Engineer: The target is a Comamonadaceae transcriptional regulator with an XRE-family HTH domain.

Target sequence: MARHLPQESLSGNPQIRTLEDLGLTVRSARARGRLRIDDAAAFIGVSADMLSRLENGKPVTTDRLLKVLEGLGLEMLVVPKSQALRFRDAALRDSE

Starting nanobody, numbered sequentially along the chain: QVQLVESGGGLVQAGGSLRLSCAASGRTSGILNMAWFRRAPGKEREFVAAILWRSGETYYTDSVKGRFTISRDHAKNTVSLQMNSLRPEDTAVYYCAALFFNADGKVPQISWGQGTRVTVSA

Folding the sequences together gives this model.
């Protein structure tokens, strides 16, 4: 299979509207580093099953979500919806 | 690139204590977390303890809770593992590990130390 599959950017689409969006963002961060899920989970302090649930868009507790974000070097910004597209567009321009 | 050097391993009797140390060098500004893992003879590597570098929050595998303490020194870029009430089943090679961002700041990576041997005799 193709060794040319595109590698997803850590600074891809930062807009989160669903658990699926959140899971993709977390998975993309781990996949970029080629981190095994069990190694990543260990560093973060959660089970591999919990990290897998999060990456697949399943519910997790917010305290564990915040641990995962910190451990993968991600930051959550909560902004008014009227400002959200400006932040998203700025982040996407920088990631290109 | 982060380089890690462990020290402090040795032989100790059950019930004793030992302190491991790990010094990080290289591009240390990108460190996100530091951790200790261990590998007992014939077994897979297992997680022991980690510290989130910014917040200082720590966490441990269940078998070491209350006996081991991970700590950090930001100024020296070091992490330590104080191991108290040691048991024969704690015998392993202990590895320091760092999760860090690479040079462009976008990709998390893991660096591993060479390991330091801890032997706990009955």
């Amino acid at each position: 299979m193709a060794r040319h599959l595109p590698q997803e950017s850590l600074s891809g689409n930062p807009q989160i509207r669903t658990l699926e969006d959140l899971g993709l963002t977390v998975r993309s961060a781990r996949a970029r580093g080629r981190l095994r899920i069990d190694d990543a989970a260990a560093f973060i302090g959660v089970s591999a099953d919990m990290l897998s649930r999060l990456e697949n868009g399943k519910p997790v507790t917010t305290d564990r979500l915040l641990k995962v974000l910190e451990g993968l070097g991600l930051e959550m910004l909560v902004v008014p919806k009227s400002q959200a597209l400006r932040f998203r567009d700025a982040a996407l321009r920088d990631s290109e | 690139q982060v380089q890690l050097v462990e020290s402090g391993g040795g032989l100790v009797q059950a019930g004793g204590s030992l302190r491991l140390s790990c010094a990080a060098s290289g591009r240390t500004s990108g460190i996100l977390n530091m951790a200790w893992f261990r590998r007992a003879p014939g077994k897979e590597r297992e997680f022991v303890a980690a510290i989130l570098w910014r917040s200082g929050e720590t966490y441990y595998t269940d078998s070491v809770k209350g006996r081991f303490t991970i700590s950090r020194d930001h100024a020296k870029n070091t992490v330590s593992l104080q191991m108290n009430s040691l048991r024969p089943e704690d015998t392993a090679v202990y590895y320091c590990a760092a999760l860090f961002f690479n040079a462009d700041g976008k990709v998390p990576q893991i660096s591993w130390g060479q390991g330091t041997r801890v032997t706990v005799s009955a």

Analyst: The structures, and every verdict that binding rises, falls or holds, are computed rather than measured.

Engineer: Predict the direction in which the binder's Tyr59Arg substitution shifts affinity.

Analyst: Neither direction; predicted affinity is about the same. In CDR2, Tyr59 hydrogen-bonds to the backbone of target Phe43, Ile44 and Gly45, and rests against those residues and Lys67. Arginine keeps only the Gly45 contact and brings its positive charge near that lysine. The contacts don't explain why this is tolerated. The starting design remains the current lead.

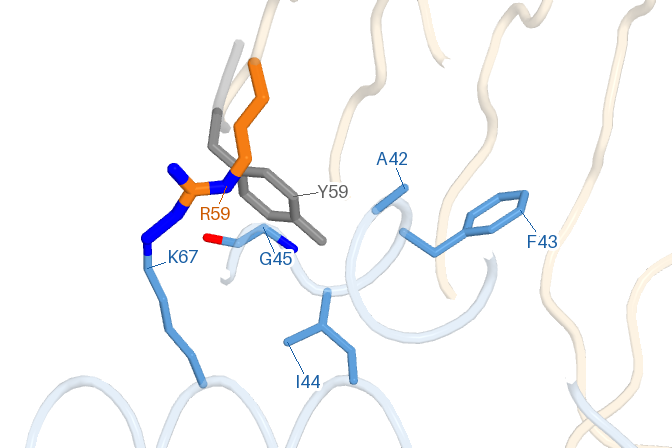
Tyr59Arg beside target Phe43, Ile44, Gly45 and Lys67, with the old side chain gray, the new one orange and target residues blue. In every panel, a dashed line is a polar contact in that particular model; the text follows the consensus of the predictions, so the two can differ.

Engineer: Does Arg54Tyr make the modelled association less stable?

Analyst: No, predicted stability is about the same. Arg54 in CDR2 only grazes target Glu70 and Glu75, and tyrosine finds no lasting contact, so there seems to be little to lose. The current lead stays.

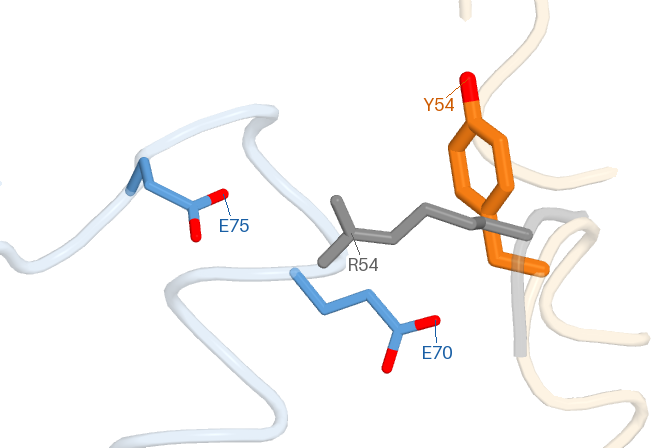
Arg54Tyr with target Glu70 and Glu75.

Engineer: What does Ser55His do to predicted affinity?

Analyst: It leaves it about where it is. Ser55 in CDR2 hydrogen-bonds to target Glu70 through both backbone and side chain. Histidine retains a hydrogen bond to that glutamate, which may be enough. It isn't carried forward.

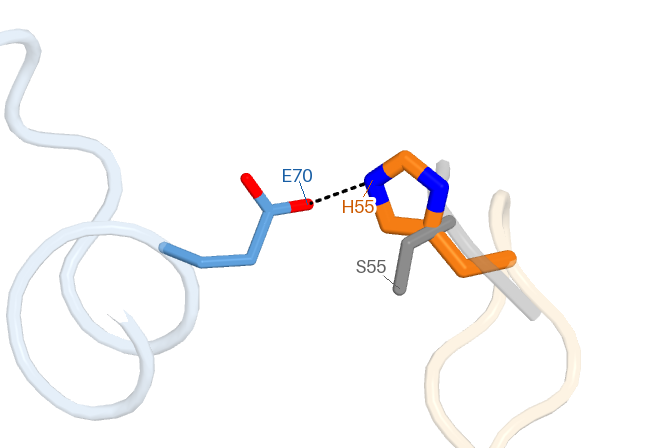
Ser55His with target Glu70.

Engineer: Is Pro108Glu bad news for predicted binding?

Analyst: Yes, binding is expected to suffer. Pro108 in CDR3 sits against target Gly33 and Leu35, which glutamate hardly reaches. Elsewhere, binder Leu32 and Val107 gain contact with target Leu72, but binder Phe37 loses target Ala42, and binder Lys106 approaches the similarly charged target Arg32. A carboxylate is probably a poor replacement for a compact ring on this nonpolar patch. Proline stays.

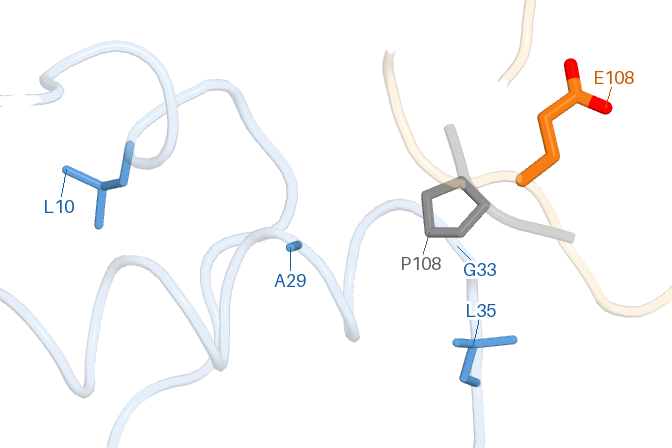
Pro108Glu with target Leu10, Ala29, Gly33 and Leu35.

Engineer: Is binding lost in the model with Leu52Asn?

Analyst: No, a gain is predicted. Leu52 in CDR2 brushes target Phe43 and Glu70, while asparagine brushes only Glu70, and binder Leu32 loses its contact with target Gly73. A polar amide may suit the glutamate's surroundings better than a hydrocarbon does, though no new contact accounts for the gain. This mutant becomes the current lead.

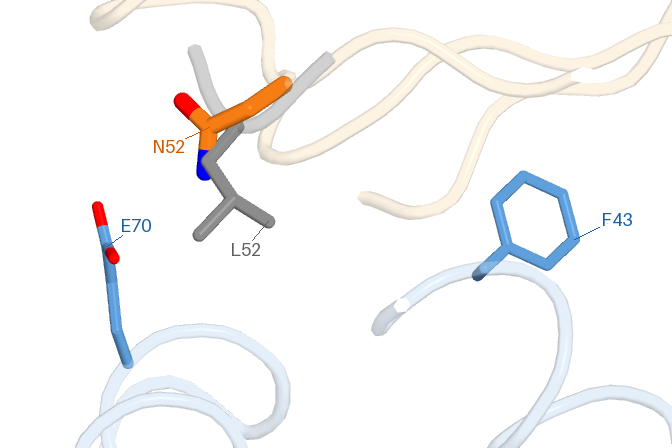
Leu52Asn with target Phe43 and Glu70.

Engineer: Which way is Ala35Ser expected to shift affinity?

Analyst: Downward; predicted affinity drops. Both side chains at this CDR1 position lie against target Phe43, so the contacts alone don't separate them. Burying a hydroxyl beside a phenyl ring plausibly costs it favorable interactions with water, a price alanine's methyl group doesn't pay. The current lead keeps Ala35.

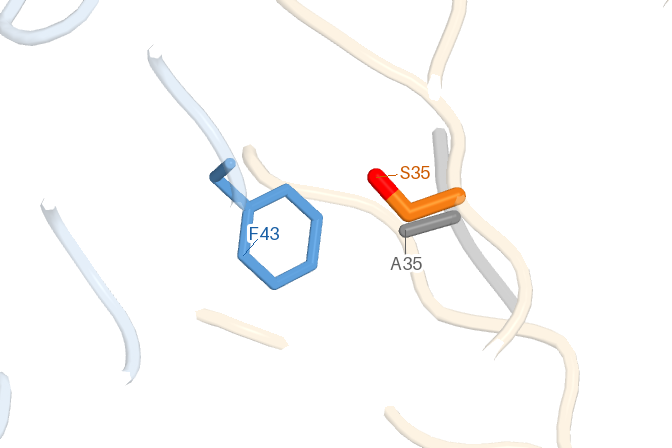
Ala35Ser with target Phe43.

Engineer: Does Ile110Thr destabilize the modelled complex?

Analyst: No, computed stability is much the same. Like isoleucine, threonine at this CDR3 position meets target Leu35 and Phe43. Binder Ala50 also gains contact with target Phe43, and binder Leu99 with target Leu35. Threonine shares isoleucine's beta-branched shape, which probably preserves the fit. The current lead is unchanged.

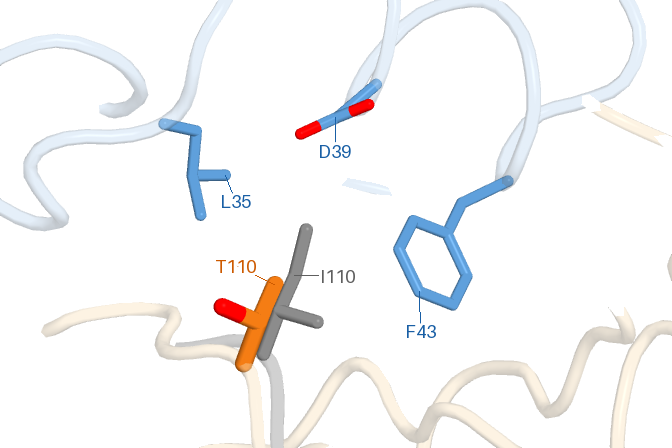
Ile110Thr with target Leu35, Asp39 and Phe43.

Engineer: A basic question: what does Tyr59Ser do to computed affinity?

Analyst: It is predicted to leave it alone. In the current lead, Tyr59 hydrogen-bonds to the backbone of target Ile44 and lies against Ile44, Gly45 and Lys67. Serine only skims target Ala42 and Gly45, while binder Leu32 picks up target Gly73 and binder Ala50 picks up target Phe43. Since arginine is also tolerated, the aromatic ring looks dispensable despite its contacts. Serine isn't adopted.

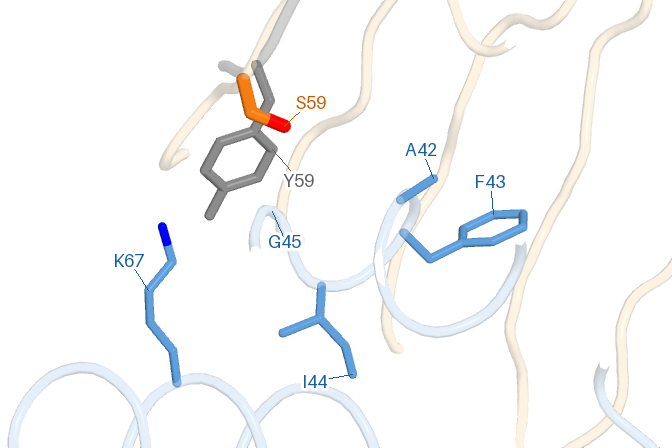
Tyr59Ser with target Ala42, Phe43, Ile44, Gly45 and Lys67.

Engineer: Frankly, is Ile110Trp bad news for modelled binding?

Analyst: Yes, predicted binding suffers badly. Tryptophan keeps isoleucine's contacts with target Leu35 and Phe43 and adds Gly33. However, binder Asn33 and Tyr59 lose their hydrogen bonds to the backbone of target Phe43 and Ile44, respectively, and binder Pro108 comes off target Leu35. With the smaller threonine tolerated, the likely problem is bulk that pushes the rest of the interface out of place. Ile110 stays.

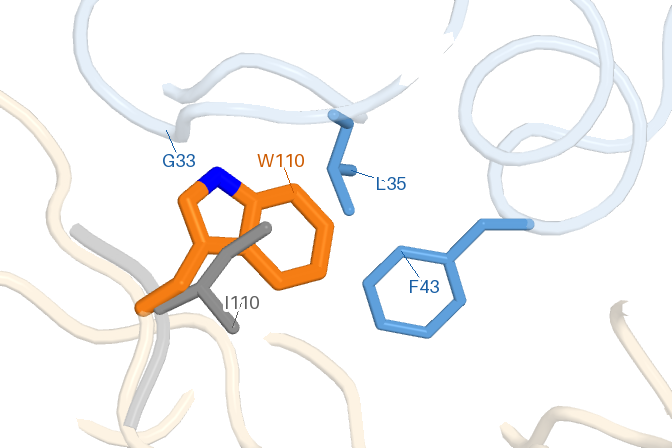
Ile110Trp with target Gly33, Leu35 and Phe43, the old binder laid onto the new pose.

Engineer: Is predicted binding lost with Lys106His?

Analyst: No, it's preserved in the model. Lys106 in CDR3 hydrogen-bonds to the backbone of target Asp94, whereas histidine makes only glancing contact with target Arg32. That suggests the lysine's bond contributes little. The current lead stands.

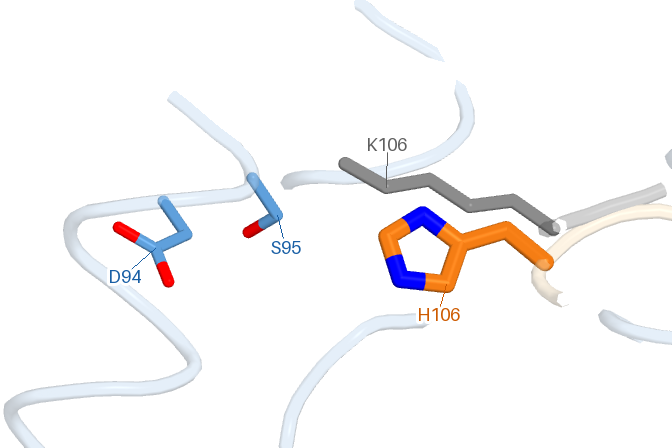
Lys106His with target Asp94 and Ser95.

Engineer: Predict which way Glu57Asp moves affinity.

Analyst: Neither way; affinity is expected to hold. Glu57 in CDR2 forms a salt bridge with target Lys67. Aspartate has the same charge but a shorter reach, and makes no consistent contact. Salt bridges often yield little net benefit because water competes for both charges, which may apply here. Glu57 stays.

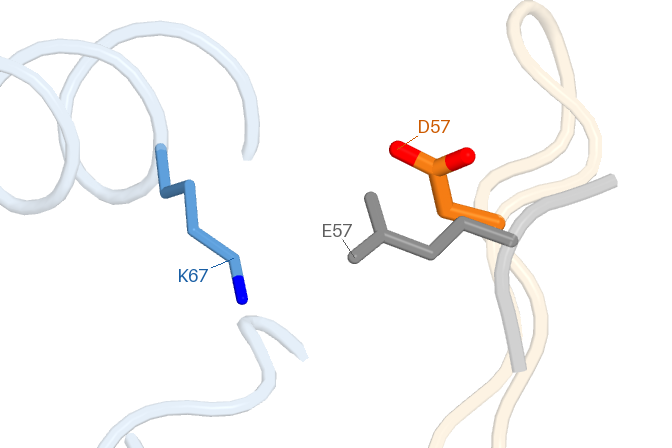
Glu57Asp with target Lys67.

Engineer: Does Pro108Asp make the computed association less stable?

Analyst: Yes, it is predicted to be far less stable. Proline rests on target Leu35 in the current lead, but the mutant can't be placed reliably on the target, so its contacts are unknown. Together with the glutamate result, this suggests that the site disfavors negative charge, that the loop needs proline's rigidity, or both. Proline is retained.

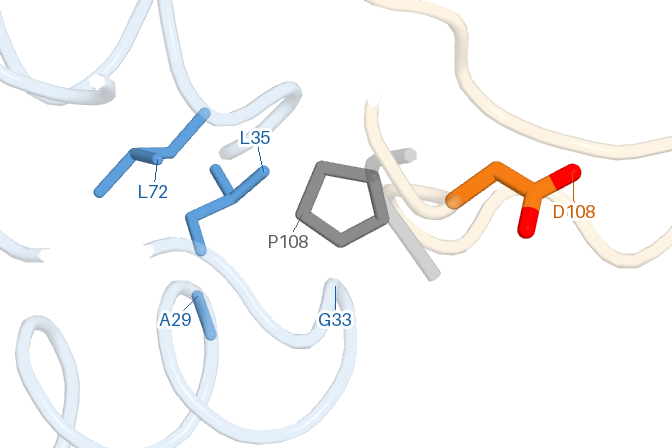
Pro108Asp with target Ala29, Gly33, Leu35 and Leu72.

Engineer: What is Ala50Glu expected to do to affinity?

Analyst: It sharply reduces predicted affinity. Ala50 in CDR2 lies just within reach of target Ala42 and Phe43. With glutamate, no dependable bound arrangement emerges, so I can only infer that a long, charged side chain fits poorly beside those nonpolar residues. A position with little contact can still have little room for change. The current lead keeps alanine.

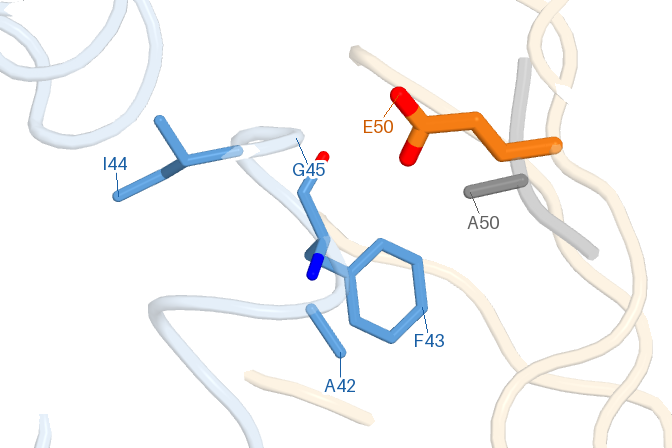
Ala50Glu with target Ala42, Phe43, Ile44 and Gly45.

Engineer: Is Lys106Asn bad news for computed binding?

Analyst: No, the prediction is neutral. The lysine's hydrogen bond to target Asp94 gives way to one between the binder's backbone and target Arg32. As with histidine, the side chain's identity seems to matter little here. The current lead is unchanged.

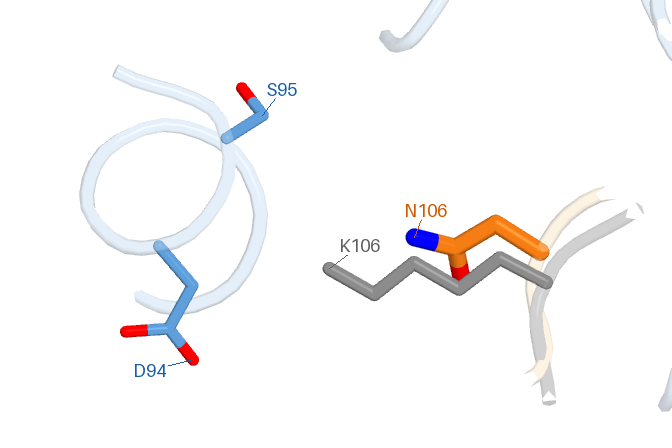
Lys106Asn with target Asp94 and Ser95.

Engineer: Is modelled binding lost with Asn33Ser?

Analyst: No, predicted binding improves. At this CDR1 position, both residues touch target Phe43 and hydrogen-bond to its backbone. With serine, neighboring binder Leu32 also regains target Gly73. The smaller side chain may let the loop settle closer while keeping the bond. Asn33Ser joins Leu52Asn in the current lead.

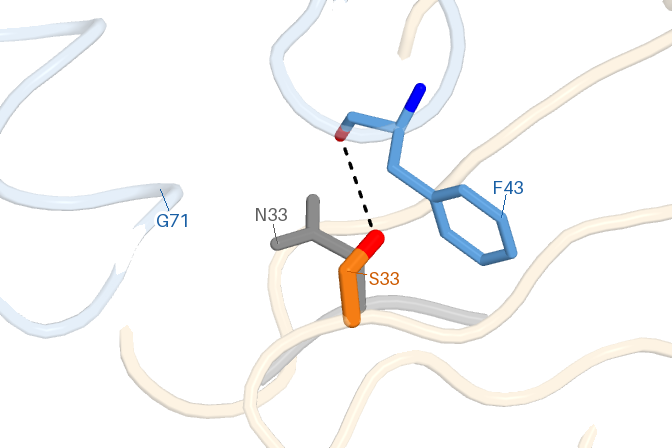
Asn33Ser with target Phe43 and Gly71.

Engineer: Predict the direction in which Gly105Leu shifts affinity.

Analyst: Upward; affinity is expected to rise. Gly105 in CDR3 has no persistent target contact, whereas leucine's backbone hydrogen-bonds to target Arg32. Binder Val107 gains contact with target Gly33, and binder Pro108 with target Leu72. Since the leucine side chain shows no packing against the target, the benefit may come from restricting a flexible loop to a useful shape. The substitution enters the current lead.

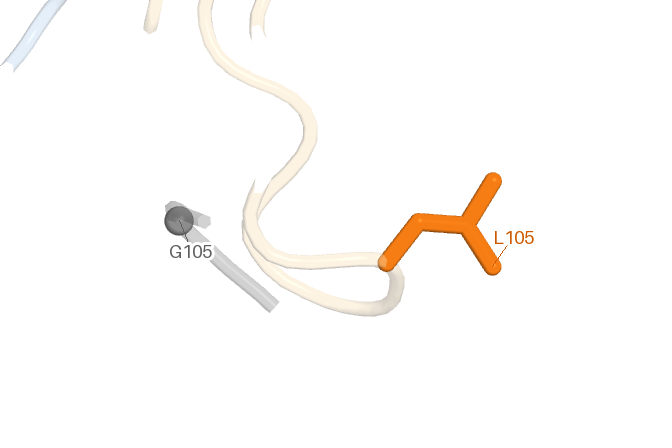
Gly105Leu, with the old binder laid onto the new pose and no target residue near enough to be drawn.

Engineer: Which design is best overall?

Analyst: Asn33Ser/Leu52Asn/Gly105Leu, which is predicted to bind far better than the start and has a confidently modelled interface. In that complex, target Glu70 takes a hydrogen bond from binder Asn52 and forms a salt bridge with binder Arg54.

Final sequence: QVQLVESGGGLVQAGGSLRLSCAASGRTSGILSMAWFRRAPGKEREFVAAINWRSGETYYTDSVKGRFTISRDHAKNTVSLQMNSLRPEDTAVYYCAALFFNADLKVPQISWGQGTRVTVSA

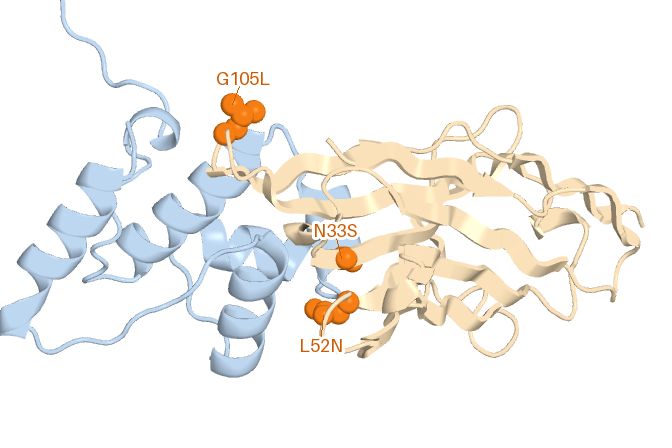
The whole final complex, with the target pale blue, the binder pale orange and the side chains of Asn33Ser/Leu52Asn/Gly105Leu as orange spheres.

Engineer: What does this target want from a binder?

Analyst: The predictions favor a snug, mostly nonpolar fit around target Phe43, supplied by binder Ser33, Ala35, Phe37, Ala97, Leu99 and Ile110. On the binder, they prefer a small hydrogen-bonding residue at 33, alanine at 35 and nearby 50, and a modest beta-branched side chain at 110.

They also favor a CDR3 that lies along target Arg32, Gly33, Leu35 and Leu72, with proline at binder position 108 and leucine over glycine at 105. Near target Glu70, polar asparagine is preferred to leucine at binder position 52. Binder positions 54, 55, 57, 59 and 106 tolerate the substitutions tried, even when hydrogen bonds or a salt bridge disappear.

The changes to avoid in the binder, by these predictions, are a hydroxyl at 35 and, above all, an acidic side chain at 50 or 108 or tryptophan's bulk at 110.